Researcher: An aspartate on one of the target's helices meets the nanobody's CDR2 loop, beside a hydrophobic patch. The target is an anti-sigma factor antagonist from Nocardiaceae.

Target sequence: MPDSSSGPRFEIEVEAFGSTSVVTVIGDIDMTTTESFRSAIESALTASPTALVVDFTEVGFLGTSAMTVLVSAHDRVGEETSILVVANKPATRRPFELAGLTDVLSVHSTRTSAVESAQGSGPGTD

Starting nanobody: QVQLQESGGGLVQAGGSLRLSCAASGSSISDSHLGWYRQAPGKQREFVAISLPRSTKYAGSVKGRFTISRDNAKNTVYLQMNSLEPEDTAVYYCNVLNDDGAYWGQGTQVTVSA

Predicted structure:
């Protein structure tokens, strides 16, 4: 029997699409997984992308430390990299709303919306 | 753990200025993310300003008129509000975000009369 089907699953994938990096998180971000999440964000930013999309679609619980990681990353990269969040469920969207961060970070309901927004200050060829 | 107390609200005529203060206790604000938000009657709470360790960000509707600042020695964050308009009327809340949570004050009323 596969152990992954019976226990908690936490995975992070980092992909690049042109000058946009996408970090996809599966599972929960809490005190036991925050450092893995932080490392993935730092790794994704190493390529100096123009945009970083962080996709929480498959996240069940989003702890406050995940938001602190993203706001701190935003502070460090400034206007050089846009940080966009995909959060379409109450469990992932409400923490941003309750912390008042939906106008500080660009929060989207779908990956498509986030990627289009990341490219929307240009001509709009994608 | 963090307790926040806003002050400095009041009644002011359009075009006037107010300075809000938010005193924090229980923890230092030096490395915290600090913000101001507001809520008008019948409306949802909206973002006004945030002070990060290296940068600041403002809502478009207040940019150029409002300035967030901090005094780490006094453990206090400020919001200077200039050129006030009746649509700025709201309860203003300060906010601290750190790894342990998001903390809010009880709010201070700002009323801008025409």

Modeller: That aspartate is D75, numbering each chain sequentially rather than by an antibody scheme. All structures and binding effects here are model predictions, and experiments might disagree.

Researcher: The binder's K57, in CDR2, hydrogen-bonds to the backbone of target D103 and V104. What does K57→N do?

Modeller: It is predicted to weaken binding. The variant has no reliable placement on the target, so its contacts are unknown. Asparagine may be too short to reach that loop.

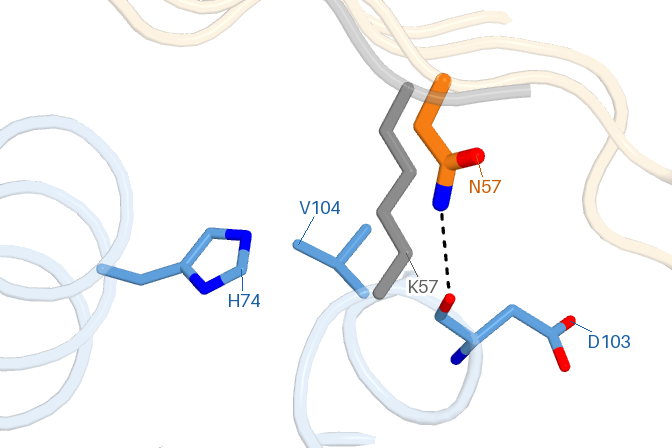
K57→N near target H74, D103 and V104, with the old side chain gray, the new one orange and target residues blue. Throughout, dashed lines are the polar contacts of just the one model drawn; a bond that most other predictions lack is treated as absent in the text.

Researcher: P53, also in the binder's CDR2, only grazes target D75. What about P53→L?

Modeller: This is predicted to strengthen binding and becomes the parent sequence. The new backbone hydrogen-bonds to D75, plausibly because leucine has the amide hydrogen that proline lacks. Binder H33 also gains a hydrogen bond to target S72, while binder L52 loses touch with target V71.

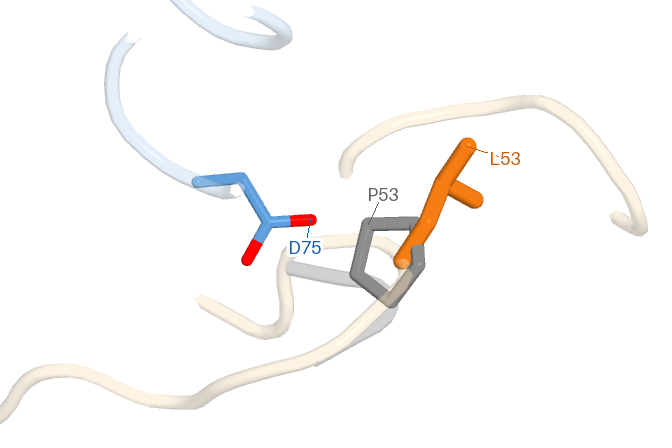
P53→L beside target D75.

Researcher: Binder S55 bonds to target D75 through both backbone and side chain. How does S55→D fare?

Modeller: The substitution is predicted to weaken binding. Only the backbone bond survives, although binder K57 now touches target H74. A hydroxyl can donate a hydrogen bond to D75, whereas a second carboxylate probably repels it.

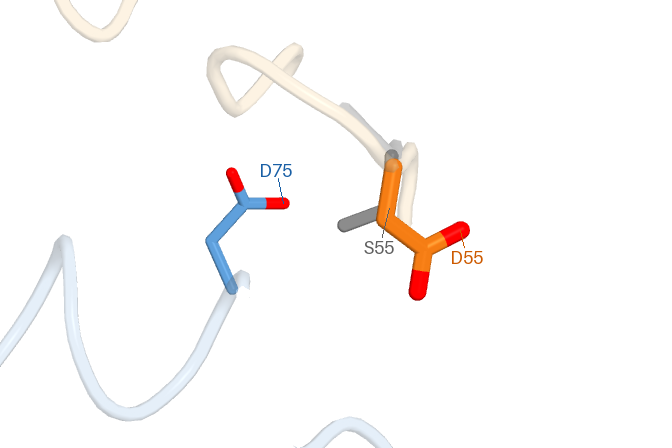
S55→D beside target D75.

Researcher: The binder's L52 rests against target D75 from the same loop. And L52→T?

Modeller: That is predicted to weaken binding sharply. Threonine keeps the contact and adds a hydrogen bond to D75, but binder L53 loses its backbone bond there. A short, branched side chain may support the loop poorly against the helix.

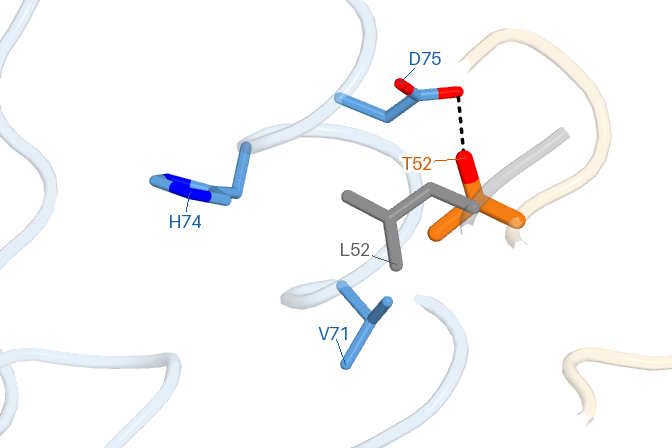
L52→T with target V71, H74 and D75.

Researcher: In CDR3, binder L97 sits against target V71 and L101. What happens with L97→Y?

Modeller: It is predicted to weaken binding. Tyrosine bonds to the backbone of target T64 and touches target M67, A99 and L101, but leaves V71. Leucine seems to fit this hydrophobic patch better than a long ring with a polar tip.

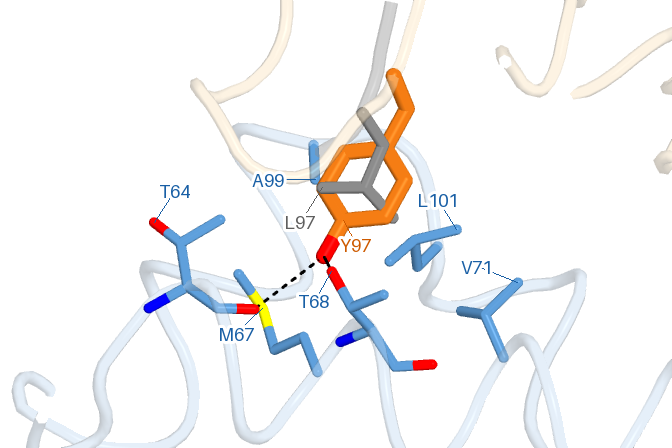
L97→Y among target T64, M67, T68, V71, A99 and L101.

Researcher: Binder L53 holds target D75 through its backbone. Does L53→I matter?

Modeller: Predicted binding is essentially unchanged, so the parent sequence keeps leucine. Isoleucine makes the same bond, which suggests that the backbone matters more here than side-chain shape.

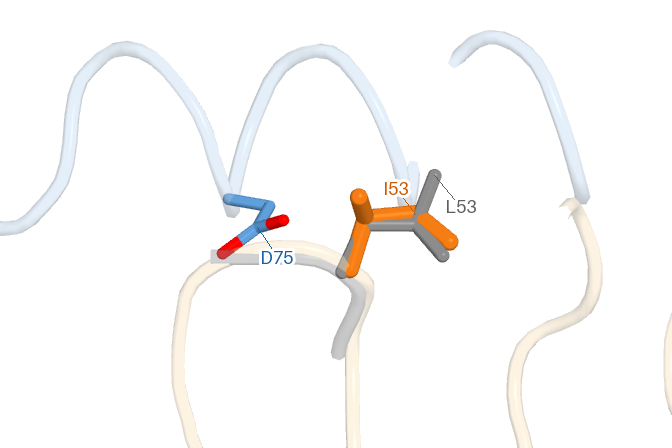
L53→I beside target D75.

Researcher: What about L52→H, replacing the binder leucine that leans on target D75?

Modeller: This is predicted to weaken binding greatly. No dependable arrangement of the complex emerges, so contacts offer no explanation. A rigid, polar ring may simply fit badly here.

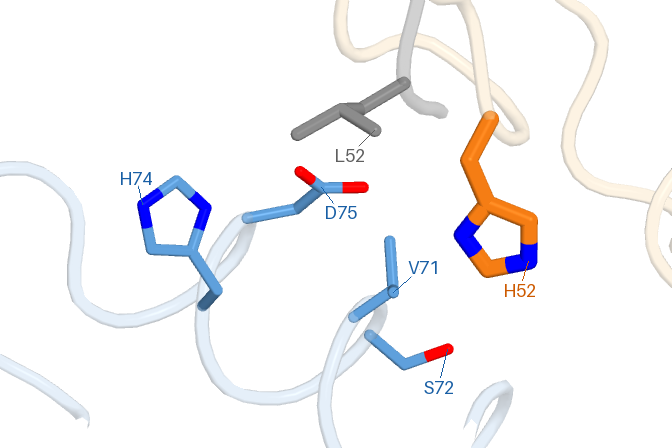
L52→H with target V71, S72, H74 and D75.

Researcher: Binder N98, in CDR3, only brushes target T64 and T68. And N98→Q?

Modeller: It is predicted to strengthen binding, and joins P53→L in the parent sequence. Glutamine's own contacts are just as faint and don't explain the gain. The effect may be indirect: binder D99 gains a backbone-to-backbone hydrogen bond with target S65, and binder K57 bonds to target H74.

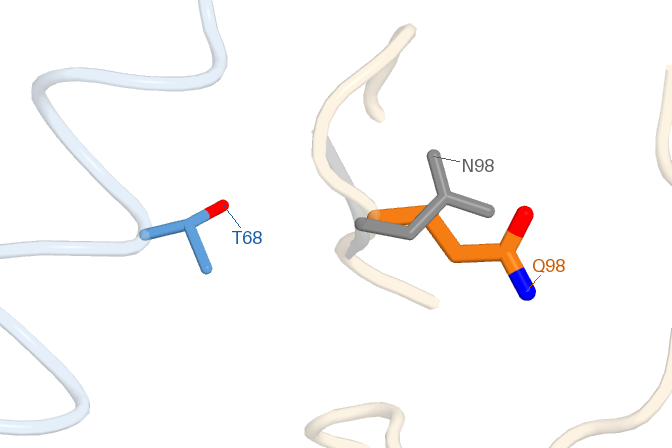
N98→Q near target T68.

Researcher: How does S55→Y do, given the binder serine's backbone and side-chain bonds to target D75?

Modeller: The variant is predicted to weaken binding severely. Tyrosine keeps the backbone bond and lies against target H74 and G78, but the side-chain bond goes, as does binder K57's bond to H74. Its hydroxyl probably sits too far out to stand in for serine's.

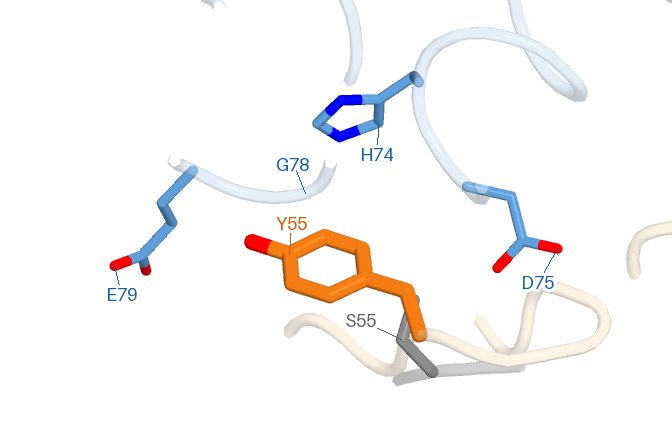
S55→Y with target H74, D75, G78 and E79.

Researcher: Binder R54, in CDR2, lies against target D75 and bonds to it through the backbone. What does R54→D do?

Modeller: It is predicted to weaken binding. The backbone bond remains, but a negative charge now sits close to D75, and repulsion is the likely cost. Binder K57 also loses its bond to target H74.

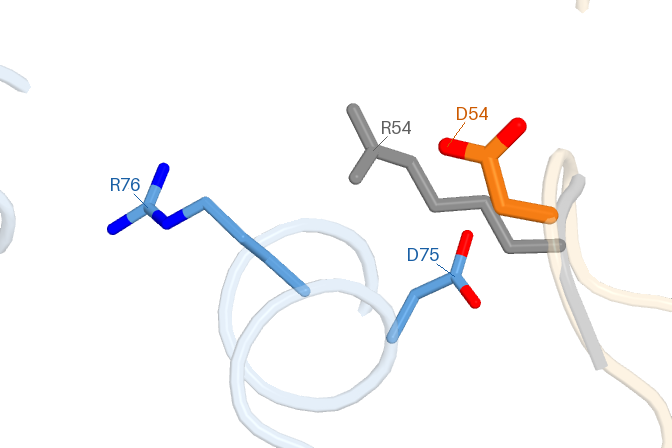
R54→D with target D75 and R76.

Researcher: Binder S55 still makes both bonds to target D75. What of S55→D with N98→Q now in the parent sequence?

Modeller: Here it is predicted to weaken binding by a large margin. Again only the backbone bond stays, and binder K57 touches target H74. The binder also loses K57's bond to target V104, D99's bond to target S65 and W104's contact with target A99. That wider loosening may explain the steeper drop.

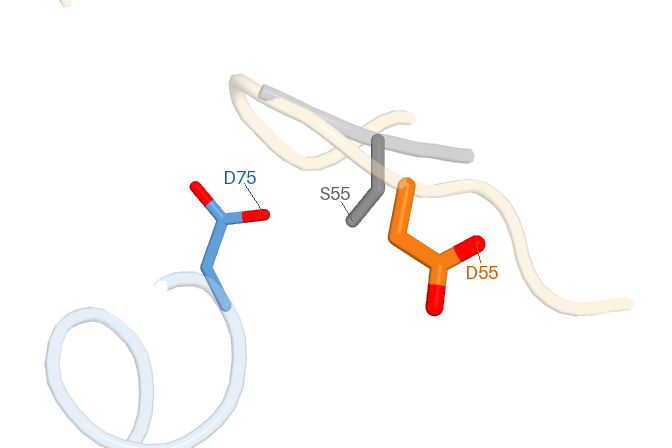
S55→D beside target D75, in the binder carrying Q98.

Researcher: And S55→A, removing the binder hydroxyl that bonds to target D75?

Modeller: This too is predicted to weaken binding. The backbone bond persists, while binder F47 loses contact with target V104, and binder W104 with target G100. Alanine adds neither charge nor bulk, so the missing hydroxyl bond, common to every replacement here, is the likely cause.

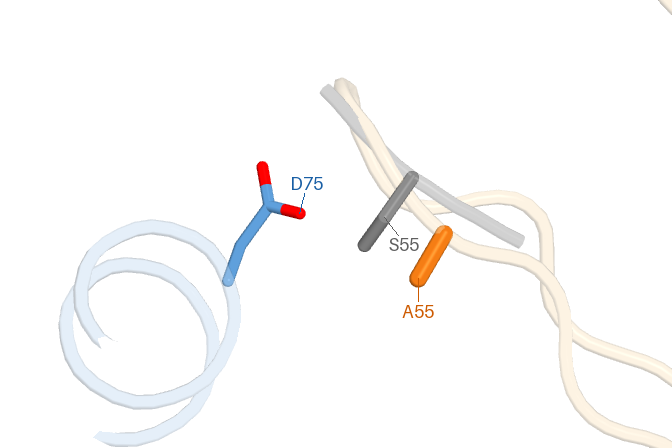
S55→A beside target D75.

Researcher: Binder L52 touches only D75 on the target. How does L52→M fare?

Modeller: It is predicted to strengthen binding and enters the parent sequence. Methionine reaches target V71 and H74 as well as D75, though binder K57 gives up its bond to H74. A flexible, nonpolar chain can probably follow the helix surface in a way threonine and histidine cannot.

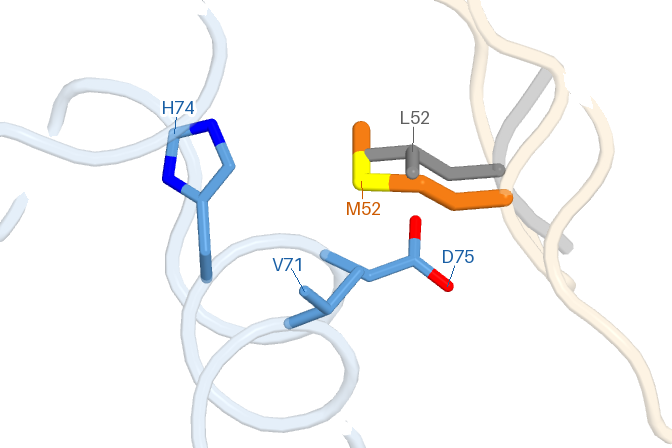
L52→M with target V71, H74 and D75.

Researcher: What about R54→W, where the binder's arginine has a backbone bond and close contact with target D75?

Modeller: Predicted binding stays about level, and arginine is retained. Tryptophan keeps both interactions. The position apparently needs no positive charge, even though a negative one is unfavorable.

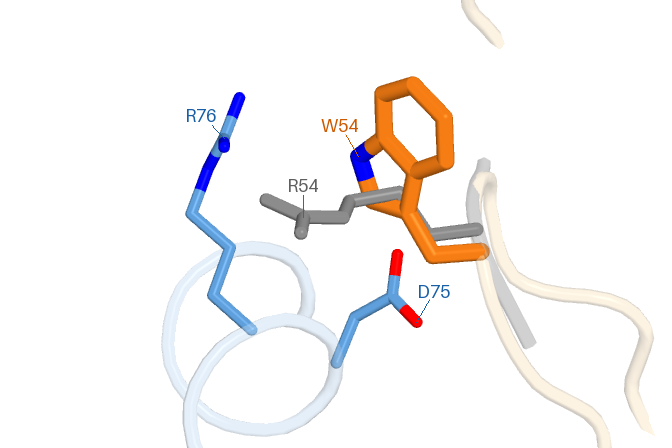
R54→W with target D75 and R76.

Researcher: Binder N95, at the base of CDR3, hydrogen-bonds to the backbone of target A99. And N95→T?

Modeller: That substitution is predicted to weaken binding. Threonine makes no lasting contact, probably for lack of reach. Binder Q98 gains a backbone bond to target T68, but binder D99 lets go of target S65, and binder K57 loses its bond to target V104.

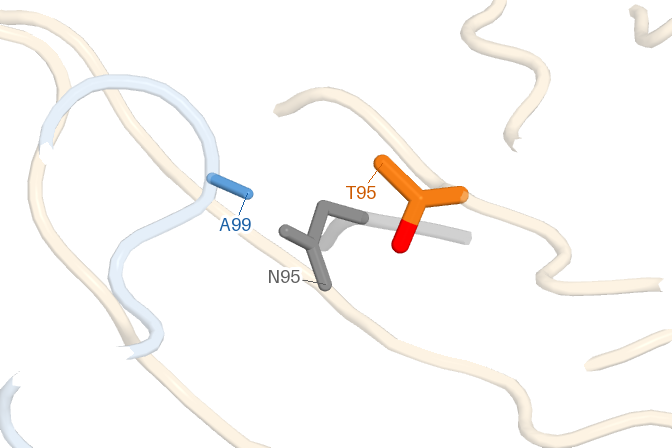
N95→T near target A99.

Researcher: In CDR3, binder D99 sits against target S65, pairs with its backbone and hydrogen-bonds to target T68. What does D99→L do?

Modeller: It is predicted to weaken binding substantially. Leucine merely skims target T34, S65, T68 and V69. Binder Q98 gains a backbone bond to T68, but binder L97 loses contact with T68, and binder N95 its bond to target A99. Without a side chain that accepts a hydrogen bond, the loop seems to lose an anchor.

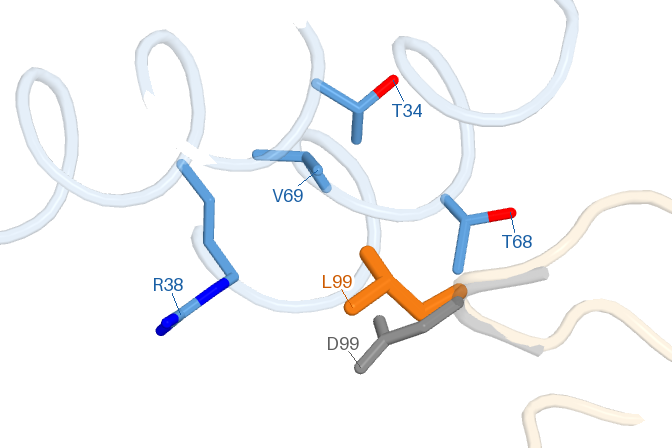
D99→L with target T34, R38, T68 and V69, the old binder overlaid on the new pose.

Researcher: Binder H33, in CDR1, touches target V71 and S72 and hydrogen-bonds to S72. How about H33→L?

Modeller: The variant is predicted to weaken binding. Leucine contacts target T68 and V71 but cannot make the S72 bond. Among other shifts, binder L97 moves from target V71 and L101 toward T64, and binder N95 loses its bond to target A99. Histidine likely suits this spot by combining packing with a polar contact.

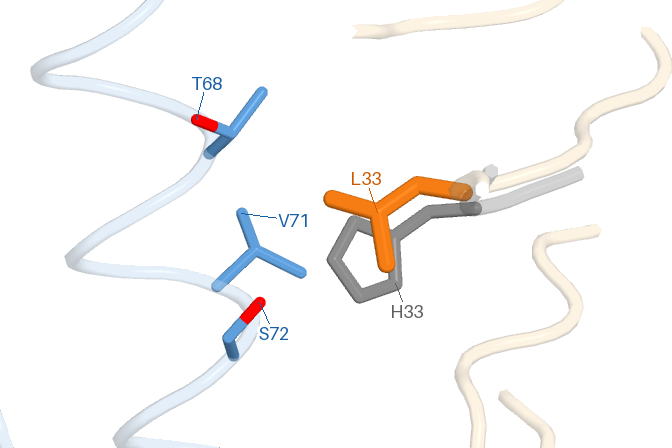
H33→L with target T68, V71 and S72.

Researcher: Binder A102, in CDR3, nestles against target A99. What happens with A102→G?

Modeller: It is predicted to weaken binding heavily. Glycine gains a backbone bond to target T64 but loses the A99 contact. Binder Y37 switches its bond from target G100 to A99, binder N95 loses its own bond to A99, and binder I50 parts from target V104. The methyl group may help keep the surfaces aligned.

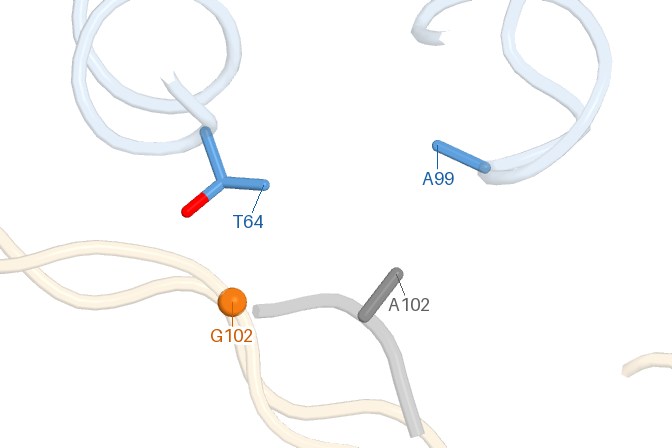
A102→G with target T64 and A99.

Researcher: And A102→W, putting a large ring where the binder's methyl meets target A99?

Modeller: This is also predicted to weaken binding greatly. Tryptophan touches target T64, M67 and A99 and bonds to T68 and the T64 backbone, but the whole binder shifts. Its F47, I50 and K57 lose their hold on target V104. With glycine unfavorable too, the space seems sized for a small side chain.

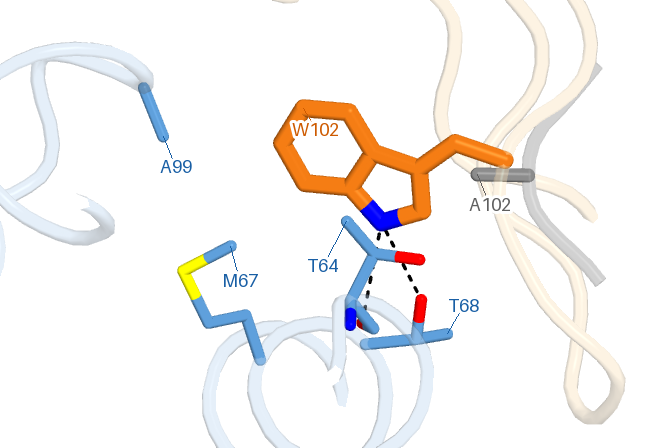
A102→W with target T64, M67, T68 and A99, the old binder overlaid on the new pose.

Researcher: Which design comes out best overall?

Modeller: The one carrying L52→M + P53→L + N98→Q. It is predicted to bind far more strongly than the starting nanobody, and its interface is modelled with confidence.

Final nanobody: QVQLQESGGGLVQAGGSLRLSCAASGSSISDSHLGWYRQAPGKQREFVAISMLRSTKYAGSVKGRFTISRDNAKNTVYLQMNSLEPEDTAVYYCNVLQDDGAYWGQGTQVTVSA

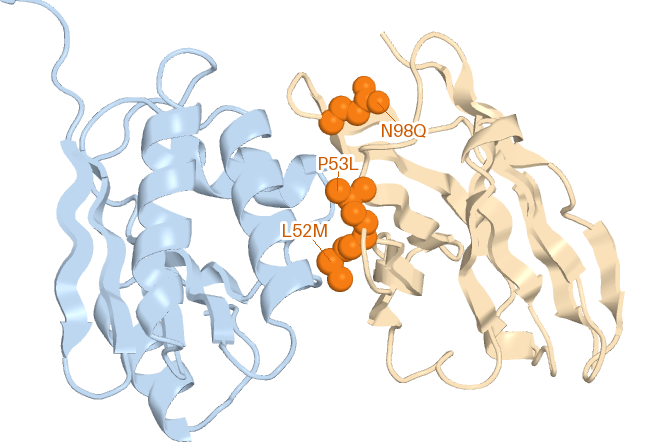
The final complex, with the target pale blue, the binder pale orange and side chains that differ from the start as orange spheres.

Researcher: What does this target want from a binder?

Modeller: Around target D75, the predictions favor backbone hydrogen bonds from binder positions 53 to 55, a serine hydroxyl at 55 and a flexible, nonpolar methionine at 52. Position 53 takes leucine or isoleucine, and 54 arginine or tryptophan.

Elsewhere on the binder, they favor histidine at 33 for target S72, leucine at 97 for target V71 and L101, and aspartate at 99 for target S65 and T68, with glutamine at 98 perhaps helping indirectly. Binder K57 and N95 supply polar groups that reach the target's backbone, and A102 a small contact with target A99. The framework's Y37, F47 and W104, with CDR2's I50, cover the target from L98 to V104, though no variant probes them.

The predictions argue against negative charge next to target D75 and, on the binder, against proline at 53, threonine or histidine at 52, and either removing or greatly enlarging the side chain at 102. Large rings at 55, 97 and 102 all make new contacts yet lower predicted binding, so added contact is a poor trade when it displaces existing anchors.